# Tuning a nanobody against a Sinorhizobium DUF1476 protein

The starting design was a 120-residue nanobody (VHH) with no well-defined way of sitting on its target, a DUF1476 domain-containing protein from Sinorhizobium. Every structure and binding effect described here was computed, not measured.

Target sequence: MELTEREKALEERYILDFERSLRVRERRDSLFAGWAARALDRADATAYADEIADAGRAEAGDDDVLRKVLRDFESAGIPATREQLQEKMRALLFVAAEQLDAESTEARR

Starting nanobody: QVKLQQSGGGLVQPGGSLRLSCAASESIASIDTAGWYRQAPGNQRELVATITFAGKTNYADSVKGRFTISRDNAKNTVYLQMNNLEPGDTAVYYCNLRDRFTEDLILDYWGQGTQVTVSS

Structure prediction before any mutation:
């Protein structure tokens, strides 16, 4: 393989890894929205997931999602801390990655 | 909110096996903890096993090595495989899903209970 062919392969791998990371984060935010909607007792869980997705598309992404949920919990009288919400978001990232991997394996079989 | 339907109990001889199932009405992928508890007559409800949404398990000393908790997110179901059953395992078994939002806001969802009887 020529050096140019190797460079193209590495670039393609980087792009695929980046695209996967975006899908994993989107899935994490959807799971997080479901979790938060239950705490807020929202009958409109789909609408709340859309609100979270909108916050996640902002420039500060994860931080905007975190701030939104913290404000919503405070408005609902739920005394959550930023650290508790960050810990939950971090943990859900692994769940999201596992779900996406399982979906890819299921599609091949 | 979340509804739980249990199945799989019954009468079994000492040394036997049973598998308990707990089907949830909603996705369980983001529920903080799933667990099994049991209550024998005249006793307090006690923890048997837990599994976190990340898959980490914990067991009561009395069942360690004999019981296995698992979950299947695609089927929204939590399982308890019980092997080498003893008369002391006789109880009503309850599945639980727990959301921990804060130290002061913990929501528990309970199944209806399943009788397990270990007798000669």
């Amino acid at each position: 393989m020529e050096l140019t062919e190797r460079e193209k392969a590495l670039e393609e791998r980087y792009i695929l890894d980046f695209e996967r990371s975006l899908r994993v984060r989107e899935r994490r935010d959807s799971l997080f929205a479901g979790w938060a909607a239950r705490a807020l007792d929202r009958a409109d869980a789909t609408a709340y997931a859309d609100e979270i997705a909108d916050a996640g598309r902002a420039e500060a992404g994860d931080d905007d999602v975190l701030r939104k949920v913290l404000r919503d919990f405070e408005s609902a009288g739920i005394p959550a801390t930023r650290e508790q919400l960050q810990e939950k978001m971090r943990a859900l990232l692994f769940v999201a990655a596992e779900q996406l991997d399982a979906e890819s394996t299921e599609a091949r079989r | 909110q979340v509804k739980l339907q249990q199945s799989g109990g019954g009468l079994v001889q000492p040394g036997g096996s049973l598998r308990l199932s707990c089907a949830a009405s909603e996705s369980i992928a983001s529920i903080d903890t799933a667990g099994w508890y049991r209550q024998a007559p005249g006793n307090q409800r006690e923890l048997v096993a837990t599994i976190t949404f990340a898959g980490k398990t914990n067991y009561a000393d009395s069942v360690k090595g004999r019981f296995t908790i698992s979950r299947d997110n695609a089927k929204n179901t939590v399982y308890l495989q019980m092997n080498n059953l003893e008369p002391g395992d006789t109880a009503v078994y309850y599945c639980n899903l727990r959301d921990r939002f804060t130290e002061d806001l913990i929501l528990d969802y309970w199944g209806q209970g399943t009788q397990v009887t270990v007798s000669s």

Residues are numbered sequentially along each chain, not by an antibody scheme. Each mutant was built from, and compared with, the current lead, which at first was the starting design.

## The CDR1 and CDR3 loops

The first mutant, S30->G in the binder's CDR1, was predicted to bind worse. Glycine removes a hydroxyl and loosens the backbone, but neither version docked convincingly, so the loss could not be traced to a contact.

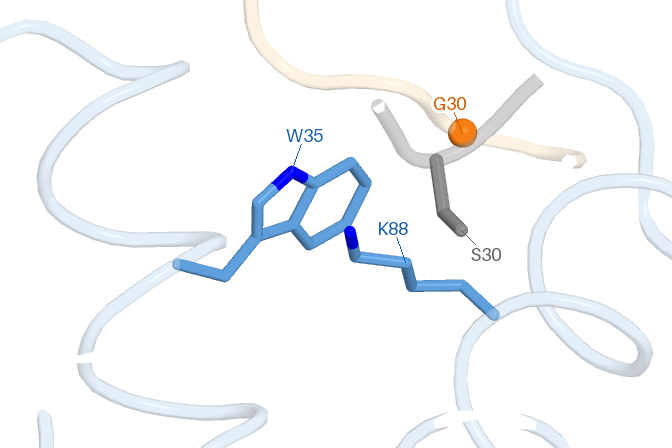
S30->G near target W35 and K88, with the old binder overlaid on the new pose; the old side chain is gray, the new one orange and target residues blue. Each close-up shows one of several predicted models, with close polar atoms joined by dashes; the description keeps to bonds found in a majority of the models.

In CDR3, T102->F lowered predicted affinity. A large aromatic ring replaced a small polar side chain, and the nanobody's placement remained uncertain.

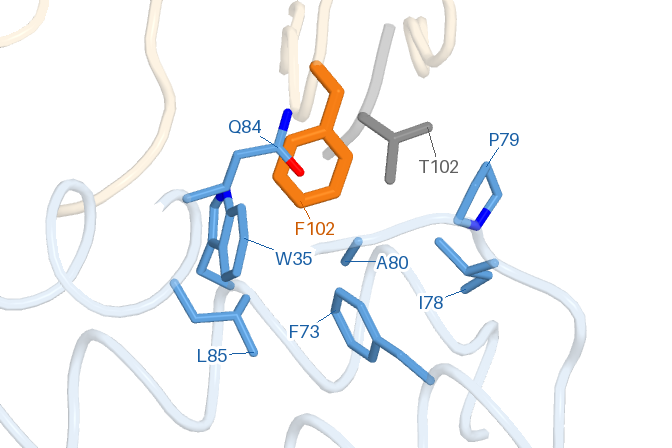
T102->F among target residues including W35, F73, I78, P79 and A80.

D99->R, also in CDR3, was predicted to bind worse. The change reversed the charge and lengthened the side chain. Without a trustworthy pose on either side, there was no telling which mattered.

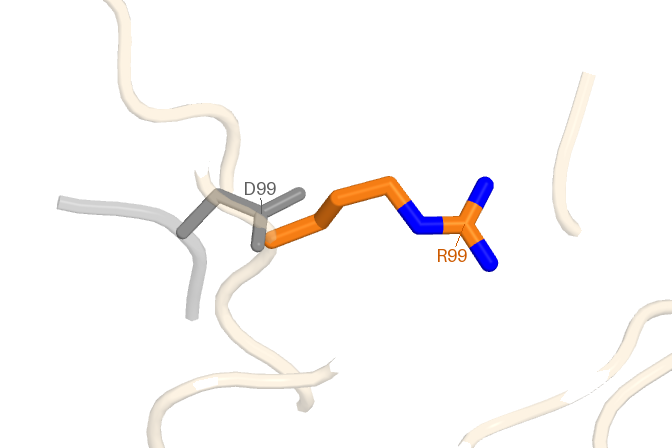
D99->R in overlay, with no target residue near enough to draw.

With D104->W in CDR3, predicted affinity was essentially unchanged. This mutant did adopt a defined pose, with the tryptophan against target P79. Aromatic rings often stack well on proline, but the contact brought no net gain and the change was not kept.

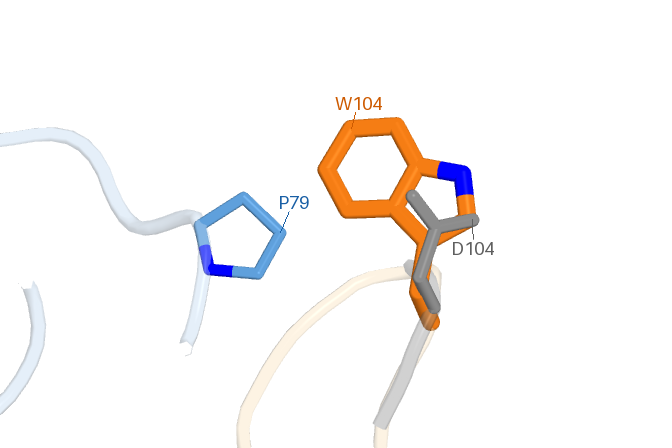
D104->W beside target P79.

D99->L gave a lower predicted affinity. Leucine is an uncharged, hydrophobic counterpart of aspartate with similar branching. The binding mode stayed unresolved, leaving no contact to explain the drop.

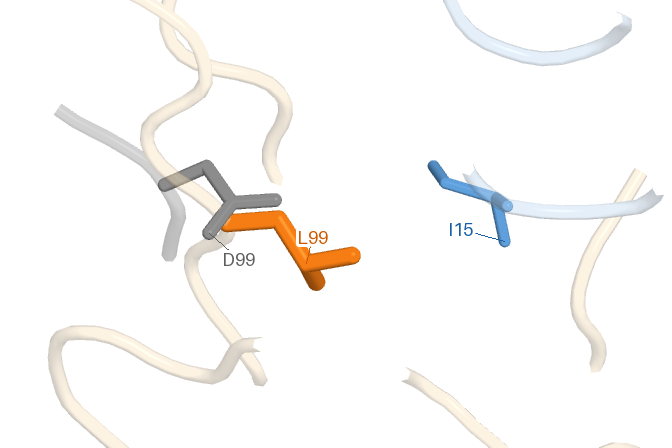
D99->L in overlay, with target I15.

T102->D was predicted to bind about as well as the current lead. A defined pose emerged, but the aspartate only grazed target L31, R38 and Q99. It formed no salt bridge with the arginine, which may be why the added charge earned nothing.

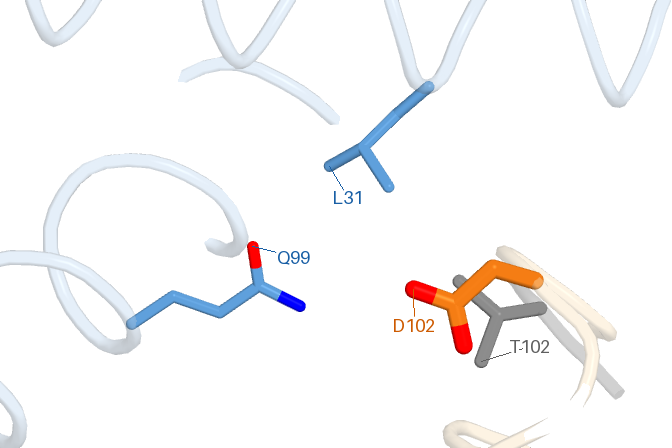
T102->D in overlay, with target L31 and Q99.

The double mutant carrying A29->Y in CDR1 and T102->L in CDR3 was predicted to bind worse. Both changes added bulk and hydrophobic surface without settling the nanobody on a site. Because they came together, neither could be blamed alone.

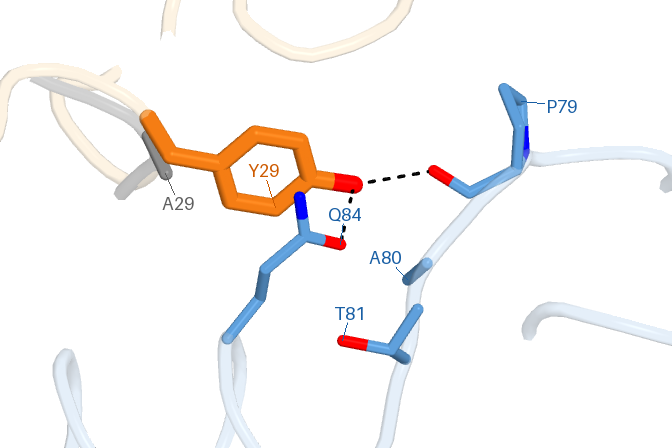
A29->Y in overlay, with target P79, A80, T81 and Q84.

Predicted affinity was also lower for T102->I. Isoleucine keeps threonine's branch next to the backbone but is larger and lacks the hydroxyl. Once more, the docking was too uncertain to interpret.

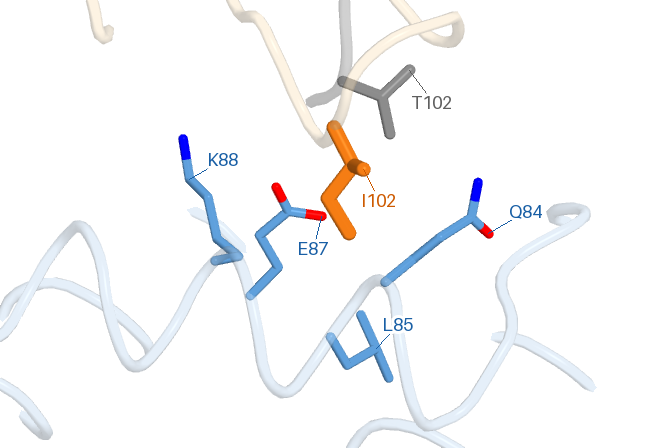
T102->I in overlay, with target Q84, L85, E87 and K88.

T102->S made no appreciable difference to predicted binding, and the pose remained ambiguous. So far, position 102 had tolerated serine and aspartate but not phenylalanine or isoleucine, which suggested that hydrophobic bulk was unwelcome there.

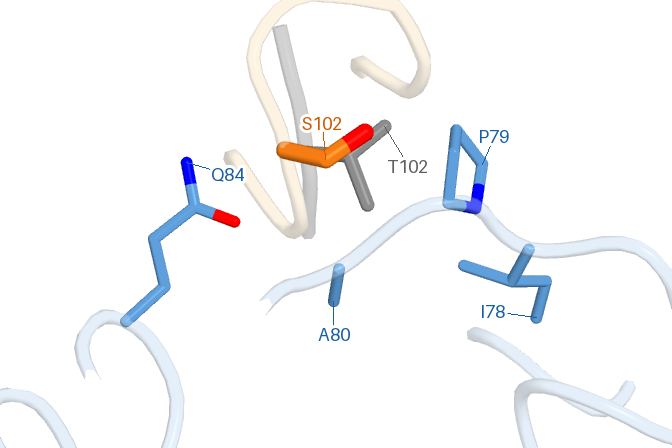
T102->S with target I78, P79, A80 and Q84.

Back in CDR1, S30->E left predicted affinity about where it was. Glutamate offered more reach and a negative charge, but no reliable partner could be assigned to either it or the original serine.

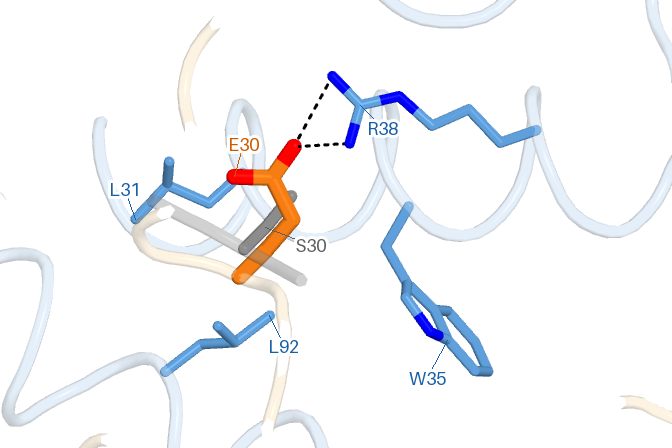
S30->E with target L31, W35, R38 and L92.

Combining S30->G with Y109->W, at the end of CDR3, produced a mutant predicted to bind worse. It too lacked a credible pose. The glycine had already been unfavorable alone, so this showed only that the tryptophan did not rescue it.

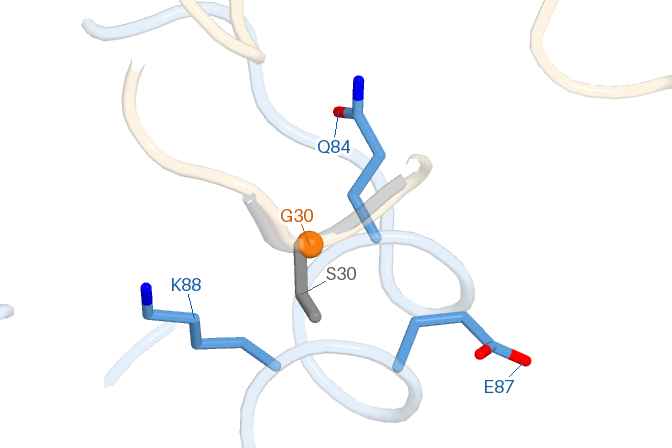
S30->G from the double mutant in overlay, with target Q84, E87 and K88.

D99->F lowered predicted affinity, again with no dependable contacts to inspect. Arginine, leucine and phenylalanine had now all fared poorly at position 99, and each had removed a negative charge. The starting design was still the current lead.

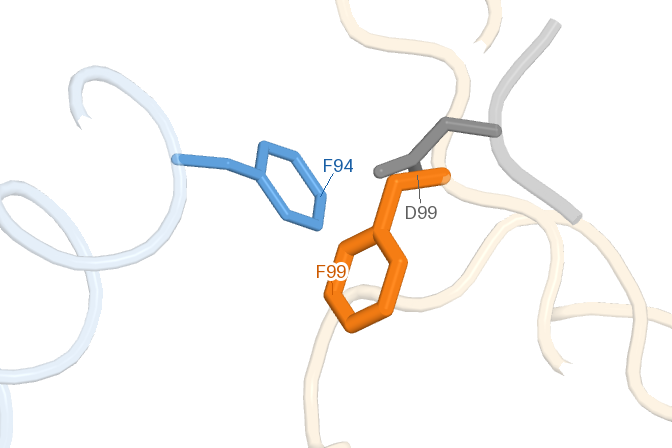
D99->F in overlay, with target F94.

## CDR2, CDR3 and the target's helices

The next mutant paired F53->I in CDR2 with D99->E in CDR3, and it was predicted to bind better. Where the parent had no settled placement, this one had a defined interface. Binder I53 rested against target V95, a natural match between two branched aliphatic side chains. Binder E99 lay along target R38 and formed a salt bridge with it. Both target residues sit in helices.

Glutamate keeps aspartate's charge and adds a methylene, so it plausibly reached the arginine more easily. That reading also fits the three earlier replacements at 99, none of which could form such a salt bridge. Still, neither change was tested alone, so the gain belonged to the pair. Both were carried forward in the current lead.

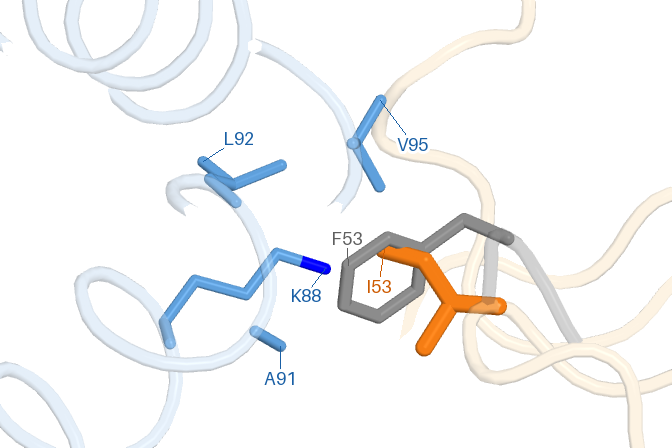
F53->I with target K88, A91, L92 and V95.

## CDR3 between target A39 and I78

L105->Y in CDR3 raised predicted affinity further. The leucine had leaned on I78, in a target loop. Tyrosine kept that contact, added packing against target A39, and hydrogen-bonded to the A39 backbone. Elsewhere in CDR3, T102 picked up a contact with target P79.

Tyrosine probably suited this spot because its ring could do the leucine's hydrophobic job while its hydroxyl reached a polar group on the helix. Even a nonpolar target residue like alanine can offer a hydrogen bond through its backbone. This mutant became the current lead.

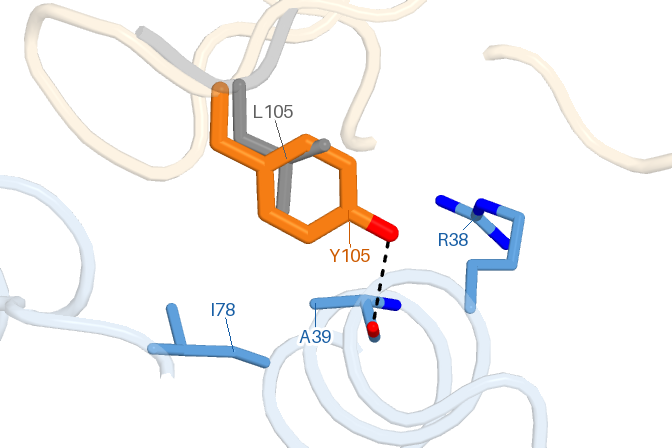
L105->Y with target R38, A39 and I78.

## CDR1 opposite target K88

D32->W in CDR1 was predicted to bind far worse. The aspartate had made a salt bridge with target K88, whereas the tryptophan merely brushed K88, A91, L92 and V95. Binder E99 gained a hydrogen bond to target W35, but that did not make up the loss.

The likely problem was trading a charge pair for a large ring that never seated itself. Having hydrophobic target residues nearby did not guarantee good packing. The current lead kept D32.

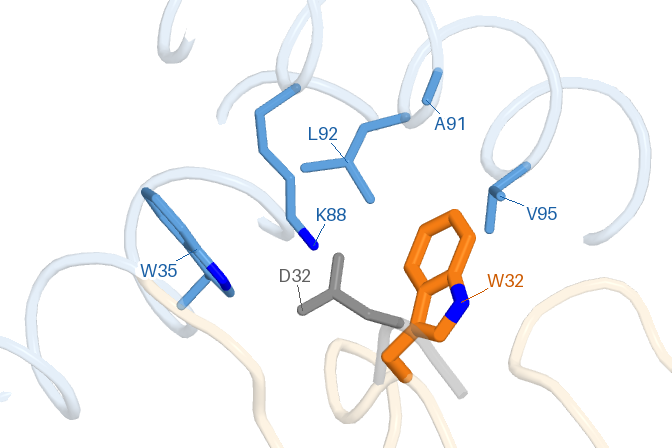
D32->W with target W35, K88, A91, L92 and V95.

## CDR3 at the target's P79 and A80

Predicted affinity was higher with T102->A. Threonine had sat against target P79 and A80, and alanine did the same, so the contacts alone did not explain the gain.

One possibility is that a methyl group was enough for this small nonpolar patch, and that it fitted without a branch to accommodate or a hydroxyl to strip of water. That would agree with the poor showing of bulky residues and the neutral results for serine and aspartate, although those were tested on a parent with no defined pose. A102 joined I53, E99 and Y105 in the current lead.

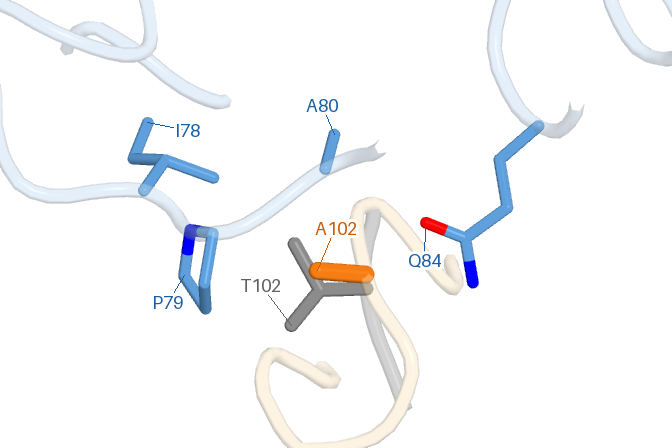
T102->A with target I78, P79, A80 and Q84.

## Back to CDR1 and target K88

The D32->Q mutant was predicted to bind worse. Glutamine is polar but neutral, and the salt bridge to target K88 gave way to a glancing contact. Binder E99 also lost its packing against target R38.

The predicted loss was smaller than with tryptophan, but two very different uncharged residues had now fallen short at 32. The simplest inference was that the negative charge mattered and polarity alone could not replace it. The change was dropped.

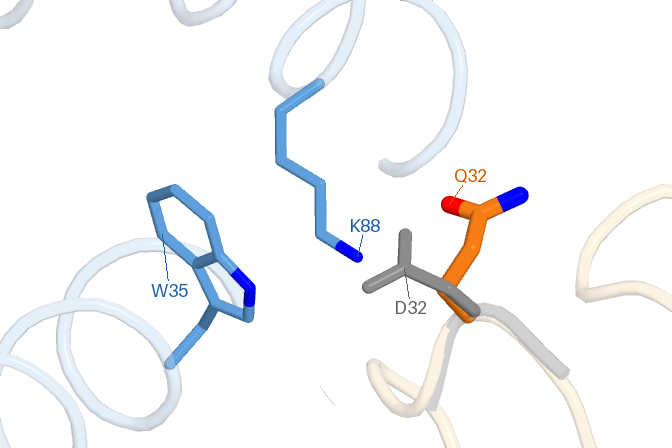
D32->Q with target W35 and K88.

## The whole interface

The best design carried F53->I, D99->E, T102->A and L105->Y. It was predicted to bind far better than the starting nanobody, and its interface was modelled with confidence.

Final nanobody: QVKLQQSGGGLVQPGGSLRLSCAASESIASIDTAGWYRQAPGNQRELVATITIAGKTNYADSVKGRFTISRDNAKNTVYLQMNNLEPGDTAVYYCNLRERFAEDYILDYWGQGTQVTVSS

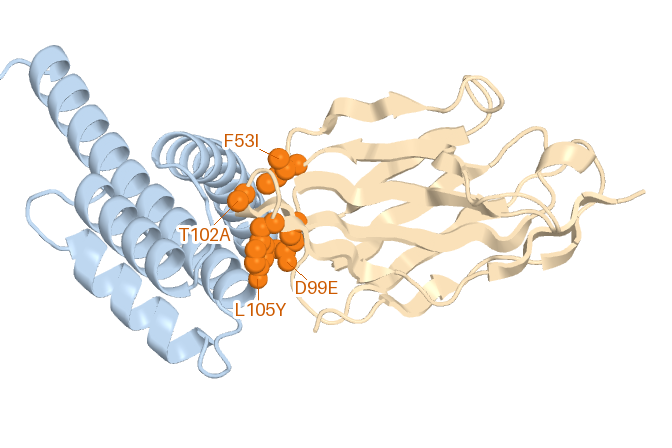
The final complex, with the target pale blue, the binder pale orange and side chains that differ from the start shown as orange spheres.

The predictions favored a binder that met two basic target residues with acidic side chains: D32 opposite target K88, and E99 opposite target R38. Two unchanged binder residues worked alongside those salt bridges. The small, polar S30 lay against target W35, hydrogen-bonded to R38 and used its backbone to bond with K88. The aromatic F101 covered target W35, R38 and A39, though it was never varied.

Around these, the favored side chains matched the size and character of the surface they met. Binder position 53 carried an aliphatic residue against target V95, a choice tested only together with E99. Position 102 did best with alanine against target P79 and A80. At 105, tyrosine linked target I78 to the backbone of A39.

The predictions argued against removing the negative charge at binder positions 32 or 99, putting glycine at 30, or placing a bulky hydrophobic residue at 102. Adding a large ring was not enough by itself: the one new aromatic residue that raised predicted affinity preserved an existing contact and added a hydrogen bond.